# Mutations in a minibinder against a BON domain-containing protein

The target is a BON domain-containing protein from Actinomycetota, or possibly one domain of it.

Target sequence: MTDAPGPYREESLRQALATDPRVMEQELDVSIAGDRVVISGTVPTEDRRAAVTEVARERFPDLQVDNRTIVPTLPASGGEERVT

Starting binder sequence: SIRILFRNFLISLLMFLRDPNNEDTIKYLYWLYLKMRRIIRGGGRAAGISYASLSPRERRRLIRRYRRLIRLIARNPRRFRRALARQ

All structures and effects on binding described here are computed estimates, presumably reasonable but never measured.

## p.Glu23Asp + p.Lys27Leu + p.Ile70Ala

Introduced into the starting design, our first incumbent, these mutations severely impair predicted binding. Binder Lys27, in helix 2, originally rests against target Thr45, while binder Glu23 (helix 2) and Ile70 (helix 3) make no lasting contact. The mutant cannot be placed on the target with confidence. Leucine lacks the reach and charge of lysine, which may matter, but its effect cannot be separated from the others.

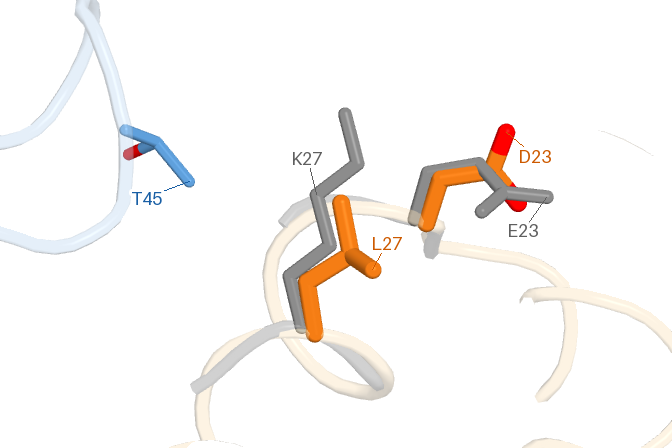
Binder p.Lys27Leu + p.Glu23Asp with target Thr45, showing old side chains in gray, new ones in orange and target residues in blue. The close-ups each come from a single predicted structure, whose polar contacts are dashed; the description keeps to bonds found in a majority of the models.

## p.Asp19Asn + p.Lys27Leu

The computed effect of this pair on binding is strongly detrimental. The binder again gives up the lysine that lies against target Thr45, and its Asp19, a loop residue with no steady partner on the target, loses its charge. No reliable binding mode emerges, so the starting design stays.

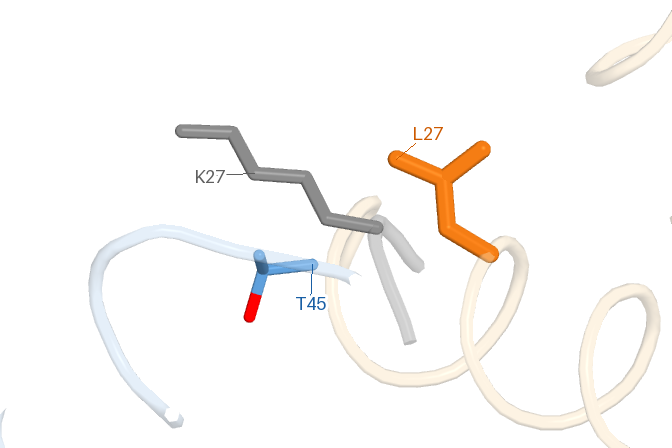
Binder p.Lys27Leu with target Thr45.

## p.Asp19Asn + p.Ile70Ala

Given these mutations, predicted binding drops sharply. Binder Lys27 is intact this time, yet the complex is still poorly defined. Neither mutated residue steadily touches the target in the incumbent, so the contacts do not explain the loss.

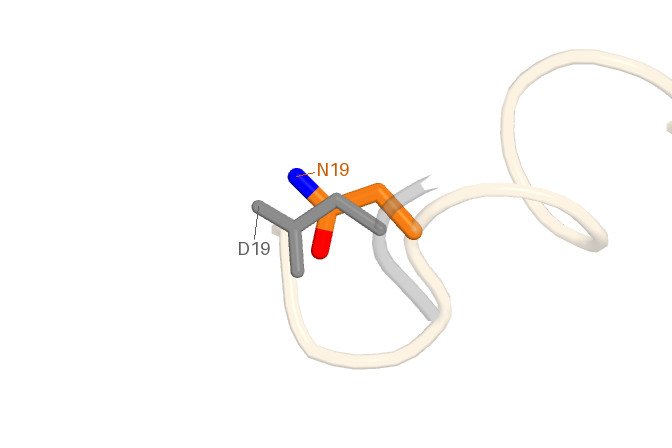
Binder p.Asp19Asn, with the mutant laid onto the incumbent's pose.

## p.Pro56Phe + p.Glu58Gln + p.Ile70Ala

Against the incumbent, this mutant is predicted to be the stronger binder. All three positions lie in binder helix 3 and have no persistent target contact before or after, although the binder shifts on the target. Replacing proline, which lacks a backbone amide hydrogen, or neutralizing glutamate could alter how the helix settles, but no single mutation can be credited. All three carry forward in the new incumbent, including p.Ile70Ala, which was previously seen only in unfavorable combinations.

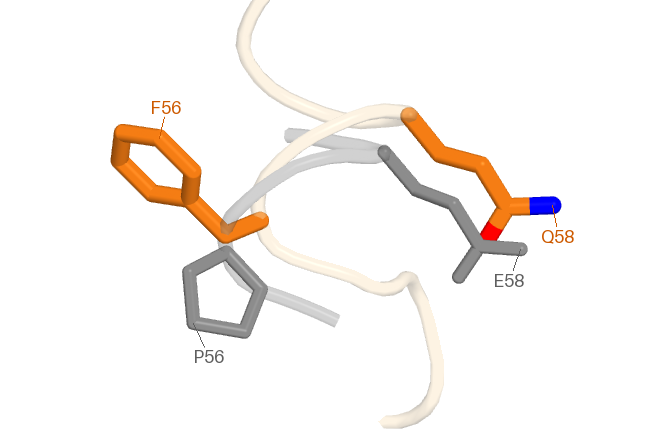
Binder p.Pro56Phe + p.Glu58Gln, with the old binder laid onto the new pose.

## p.Tyr28Gln + p.Trp31Ala

Swapped into the incumbent, these mutations greatly weaken modelled binding. In binder helix 2, Tyr28 hydrogen-bonds to the backbone of target Met24 and lies against target Met24 and Arg48. Binder Trp31 hydrogen-bonds to target Glu25 and covers target Glu25, Thr42, Val43, Pro44 and Pro72. Each ring combines a broad surface with a polar group. Glutamine and alanine cannot supply that surface, which probably explains why the mutant finds no convincing fit.

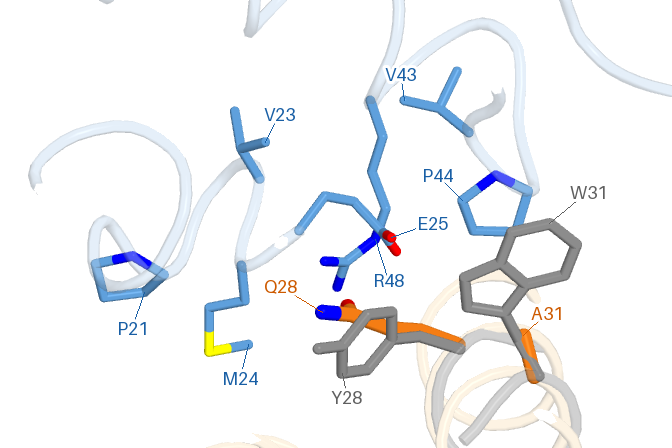
Binder p.Trp31Ala + p.Tyr28Gln on the incumbent's pose, with target residues including Met24, Glu25, Pro44 and Arg48.

## p.Glu23Asp + p.Arg41Tyr + p.Tyr66Leu

The predicted effect of this combination is highly unfavorable. Binder Glu23 and Arg41 in helix 2 and Tyr66 in helix 3 have no stable target contacts to lose, yet the mutant's placement becomes uncertain. A disturbance within the binder's own fold is one possible cause.

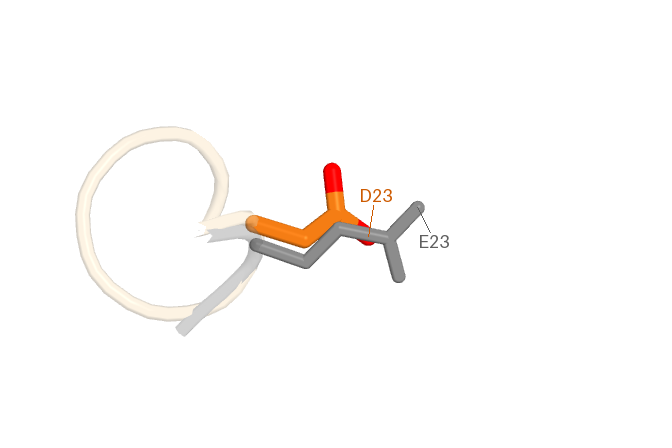
Binder p.Glu23Asp, with the mutant laid onto the incumbent's pose.

## p.Asp19Asn + p.Lys27Leu + p.Ala52Ser

With these mutations, expected binding falls steeply. Of the three binder residues, only Lys27 has a steady partner, target Thr45; Asp19 and Ala52 sit in loops. No dependable complex is found, so neither the serine nor the inherited helix 3 mutations rescue the pair tried earlier.

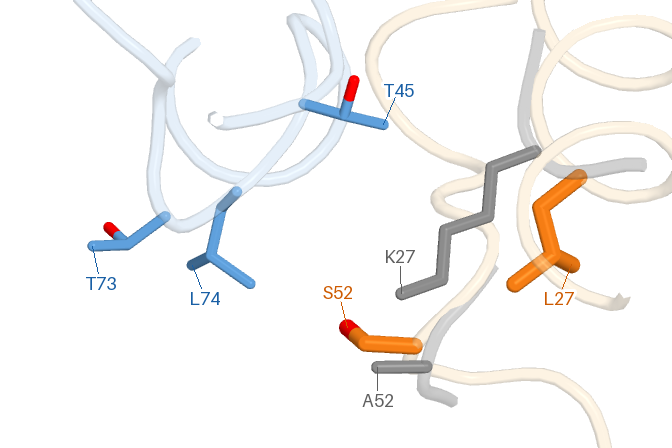
Binder p.Ala52Ser + p.Lys27Leu on the incumbent's pose, with target Thr45, Thr73 and Leu74.

## p.Asp19Asn + p.Asn22Asp + p.Lys27Leu

Compared with the incumbent, this mutant is predicted to be a far weaker binder. The loop mutations move a negative charge between binder positions 19 and 22, neither of which holds the target. Leucine again replaces the lysine beside target Thr45, and the binding mode is again unresolved. The repetition casts suspicion on p.Lys27Leu without isolating it.

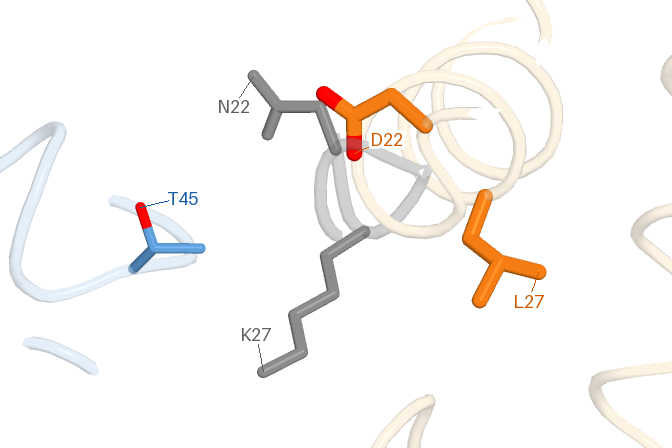
Binder p.Lys27Leu + p.Asn22Asp on the incumbent's pose, with target Thr45.

## p.Met15Tyr + p.Lys35Asn + p.Ala47Ser

Placed in the incumbent, these mutations badly impair computed binding. Binder Lys35, in helix 2, forms a salt bridge with target Glu25 that neutral asparagine cannot reproduce. Binder Met15, in helix 1, only grazes target Pro21, and binder Ala47, in a loop, has no steady contact. The missing charge pair plausibly explains the lack of a settled pose, though the bulkier tyrosine may contribute.

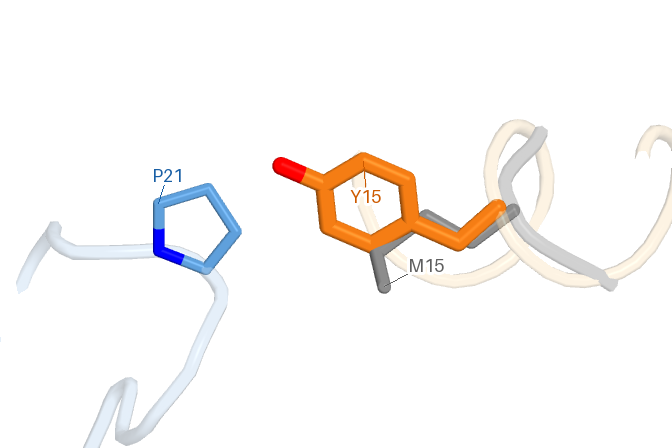
Binder p.Met15Tyr on the incumbent's pose, with target Pro21.

## p.Trp31Asn + p.Gln87Ala

The modelled effect of this pair is severely detrimental. Asparagine can donate a hydrogen bond, as binder Trp31 does to target Glu25, but is too small to span the target surface around Pro44 and Pro72. The binder's terminal Gln87 merely brushes target Gln15 and Thr19, so the lost ring is the likelier reason that no clear complex emerges.

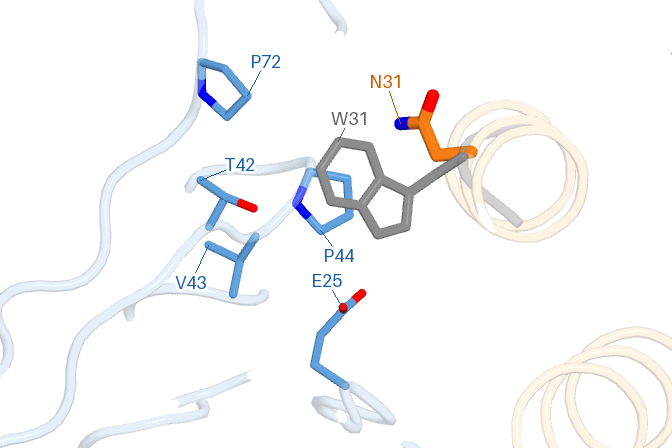
Binder p.Trp31Asn on the incumbent's pose, with target Glu25, Thr42, Val43, Pro44 and Pro72.

## p.Ile11Asn + p.Gln87Leu

Predicted binding drops heavily with these mutations. Binder Ile11, in helix 1, presses against target Met24, a natural pairing of nonpolar side chains. A polar amide probably suits methionine poorly, and the mutant has no trustworthy pose. Binder Gln87 makes only glancing contact, but a role for its replacement cannot be excluded.

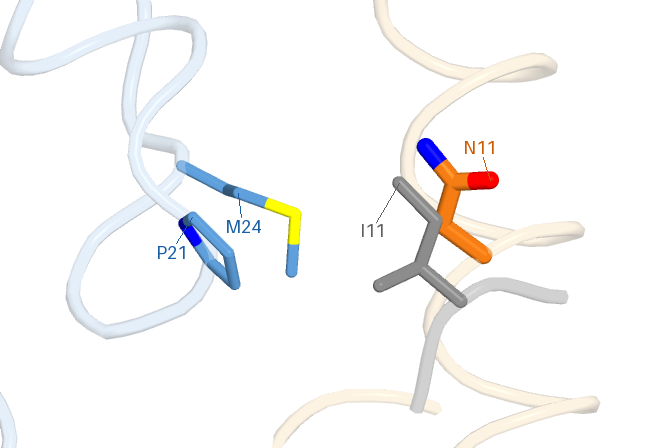
Binder p.Ile11Asn with target Pro21 and Met24.

## p.Arg38Phe + p.Ala46Asn + p.Ala47Thr

Next to the incumbent, this mutant is expected to bind much more weakly. Binder Arg38, in helix 2, just reaches target Glu27, while the two loop alanines make no sustained contact. The mutant's position is indeterminate. Lost charge attraction or a crowded loop could be responsible, but such sparse contacts leave the cause open.

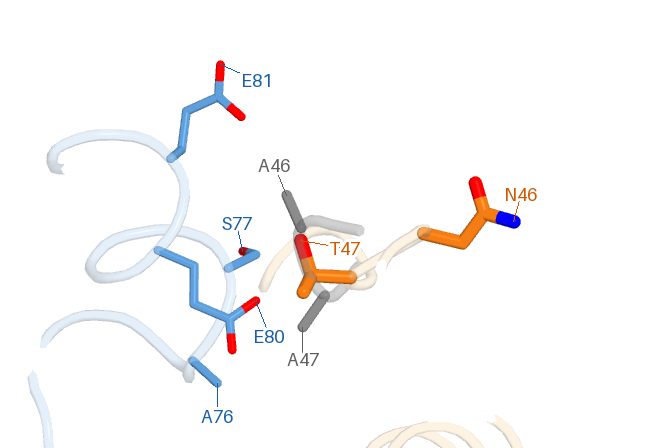
Binder p.Ala47Thr + p.Ala46Asn on the incumbent's pose, with target Ala76, Ser77, Glu80 and Glu81.

## p.Leu17Arg + p.Glu23Asp

Swapped into the incumbent, this pair greatly boosts predicted binding. Neither binder position 17 (helix 1) nor 23 (helix 2) steadily touches the target before or after. The pose shifts, however: binder Tyr30 and Trp31 now lie against target Leu74, and Tyr30 hydrogen-bonds to the backbone of target Pro75. The gain therefore seems indirect, arising from engagement of this target loop. Since p.Glu23Asp also occurs in rejected mutants, it is tempting to credit the arginine, but neither is tested alone. Both carry forward in the new incumbent.

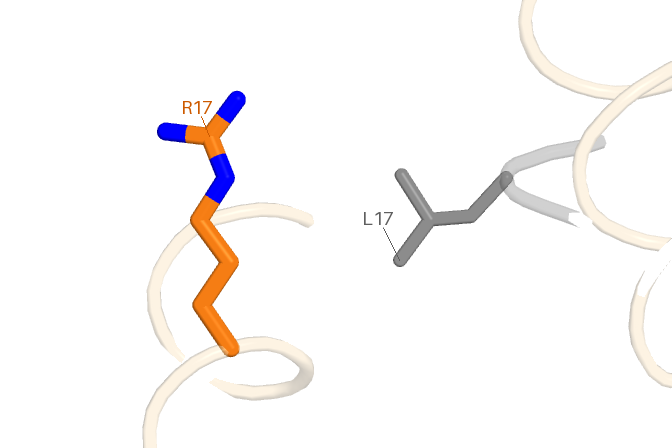
Binder p.Leu17Arg, with the old binder laid onto the new pose.

## p.Tyr30Phe + p.Trp31Val

The computed effect of these mutations is strongly adverse. Phenylalanine keeps the ring with which binder Tyr30 meets target Leu74 and Pro75, but lacks the hydroxyl for bonding to the latter's backbone. Valine offers neither the breadth of binder Trp31 nor its hydrogen bond to target Glu25. Either loss could explain why the mutant cannot be reliably positioned.

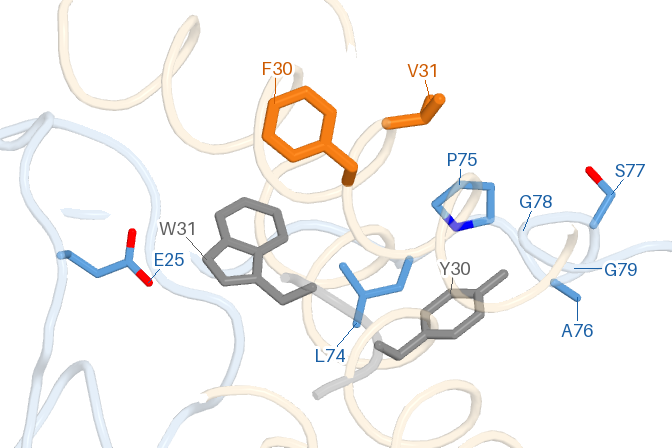
Binder p.Trp31Val + p.Tyr30Phe on the incumbent's pose, with target residues including Glu25, Leu74 and Pro75.

## p.Asn8Met + p.Tyr28Trp + p.Leu34Phe

Given these mutations, modelled binding declines sharply. Binder Asn8 (helix 1) and Tyr28 hydrogen-bond to the target backbone at Ala18 and Met24, respectively, and binder Leu34 (helix 2) rests on target Pro75. Methionine removes the amide, tryptophan removes the hydroxyl, and phenylalanine adds bulk. No credible pose remains, suggesting that added nonpolar surface does not make up for well-placed polar groups.

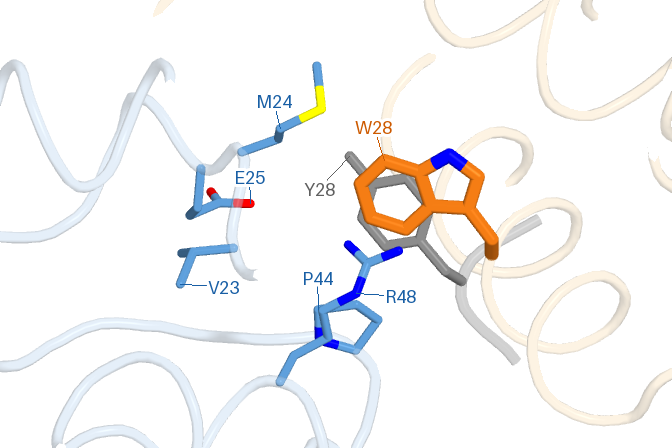
Binder p.Tyr28Trp with target Val23, Met24, Glu25, Pro44 and Arg48.

## p.Leu34Glu + p.Lys35His

Versus the incumbent, this mutant is predicted to be much the weaker binder. Glutamate puts a charge where binder Leu34 meets the nonpolar ring of target Pro75. Histidine, shorter and mostly neutral, is unlikely to keep the salt bridge from binder Lys35 to target Glu25. Both could contribute to the loss of a well-defined complex.

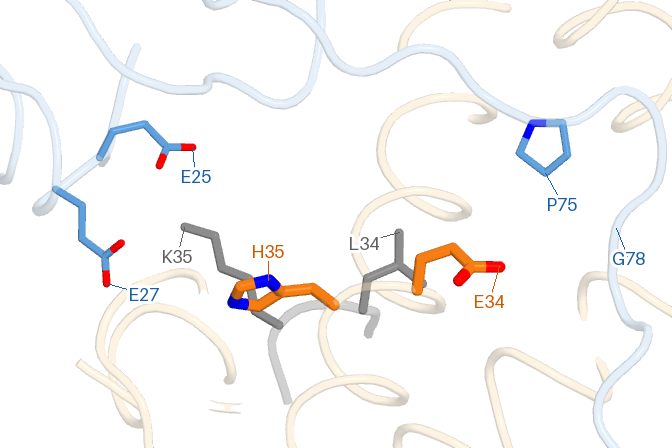
Binder p.Leu34Glu + p.Lys35His with target Glu25, Glu27, Pro75 and Gly78.

## The resulting design and what the target wants

The best design overall carries p.Leu17Arg + p.Glu23Asp + p.Pro56Phe + p.Glu58Gln + p.Ile70Ala. It is predicted to bind far better than the starting design, with a confidently modelled interface.

Final binder sequence: SIRILFRNFLISLLMFRRDPNNDDTIKYLYWLYLKMRRIIRGGGRAAGISYASLSFRQRRRLIRRYRRLARLIARNPRRFRRALARQ

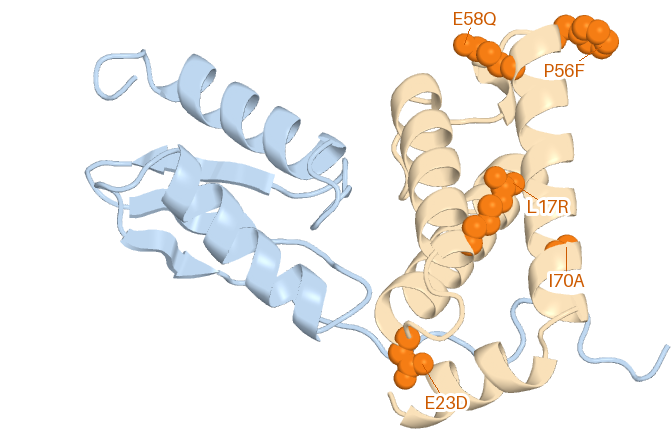
The whole final complex, with the target pale blue, the binder pale orange and side chains that differ from the start as orange spheres.

The predictions favor an aromatic face on binder helix 2 that also donates hydrogen bonds: Tyr28 for target Met24, Trp31 for target Glu25 and the surface around Pro44, and Tyr30 for the target loop at Leu74 and Pro75. Around it, binder Asp24 and Lys35 complement the charges of target Arg48 and Glu25, the long binder Lys27 meets target Thr45, and nonpolar binder Leu34 covers target Pro75.

On helix 1, the favored design keeps aliphatic Ile4 and Ile11 against target Ala18 and Met24, with polar binder Arg7 and Asn8 bonding to the target backbone. At the margins, binder Leu84 and Gln87 meet target Leu74, and the backbones of binder Ser1 and Ala47 bond to target Gln26 and Glu27.

The predictions disfavor combinations that shrink binder Trp31, replace Tyr28, remove the charge of Lys27 or Lys35, make Ile11 or Leu34 polar, or include p.Asp19Asn. Each warning is an inference, because no mutation is tested alone. The predicted gains come from leaving the contacting side chains intact and changing positions outside the interface, although several other changes outside it fare badly.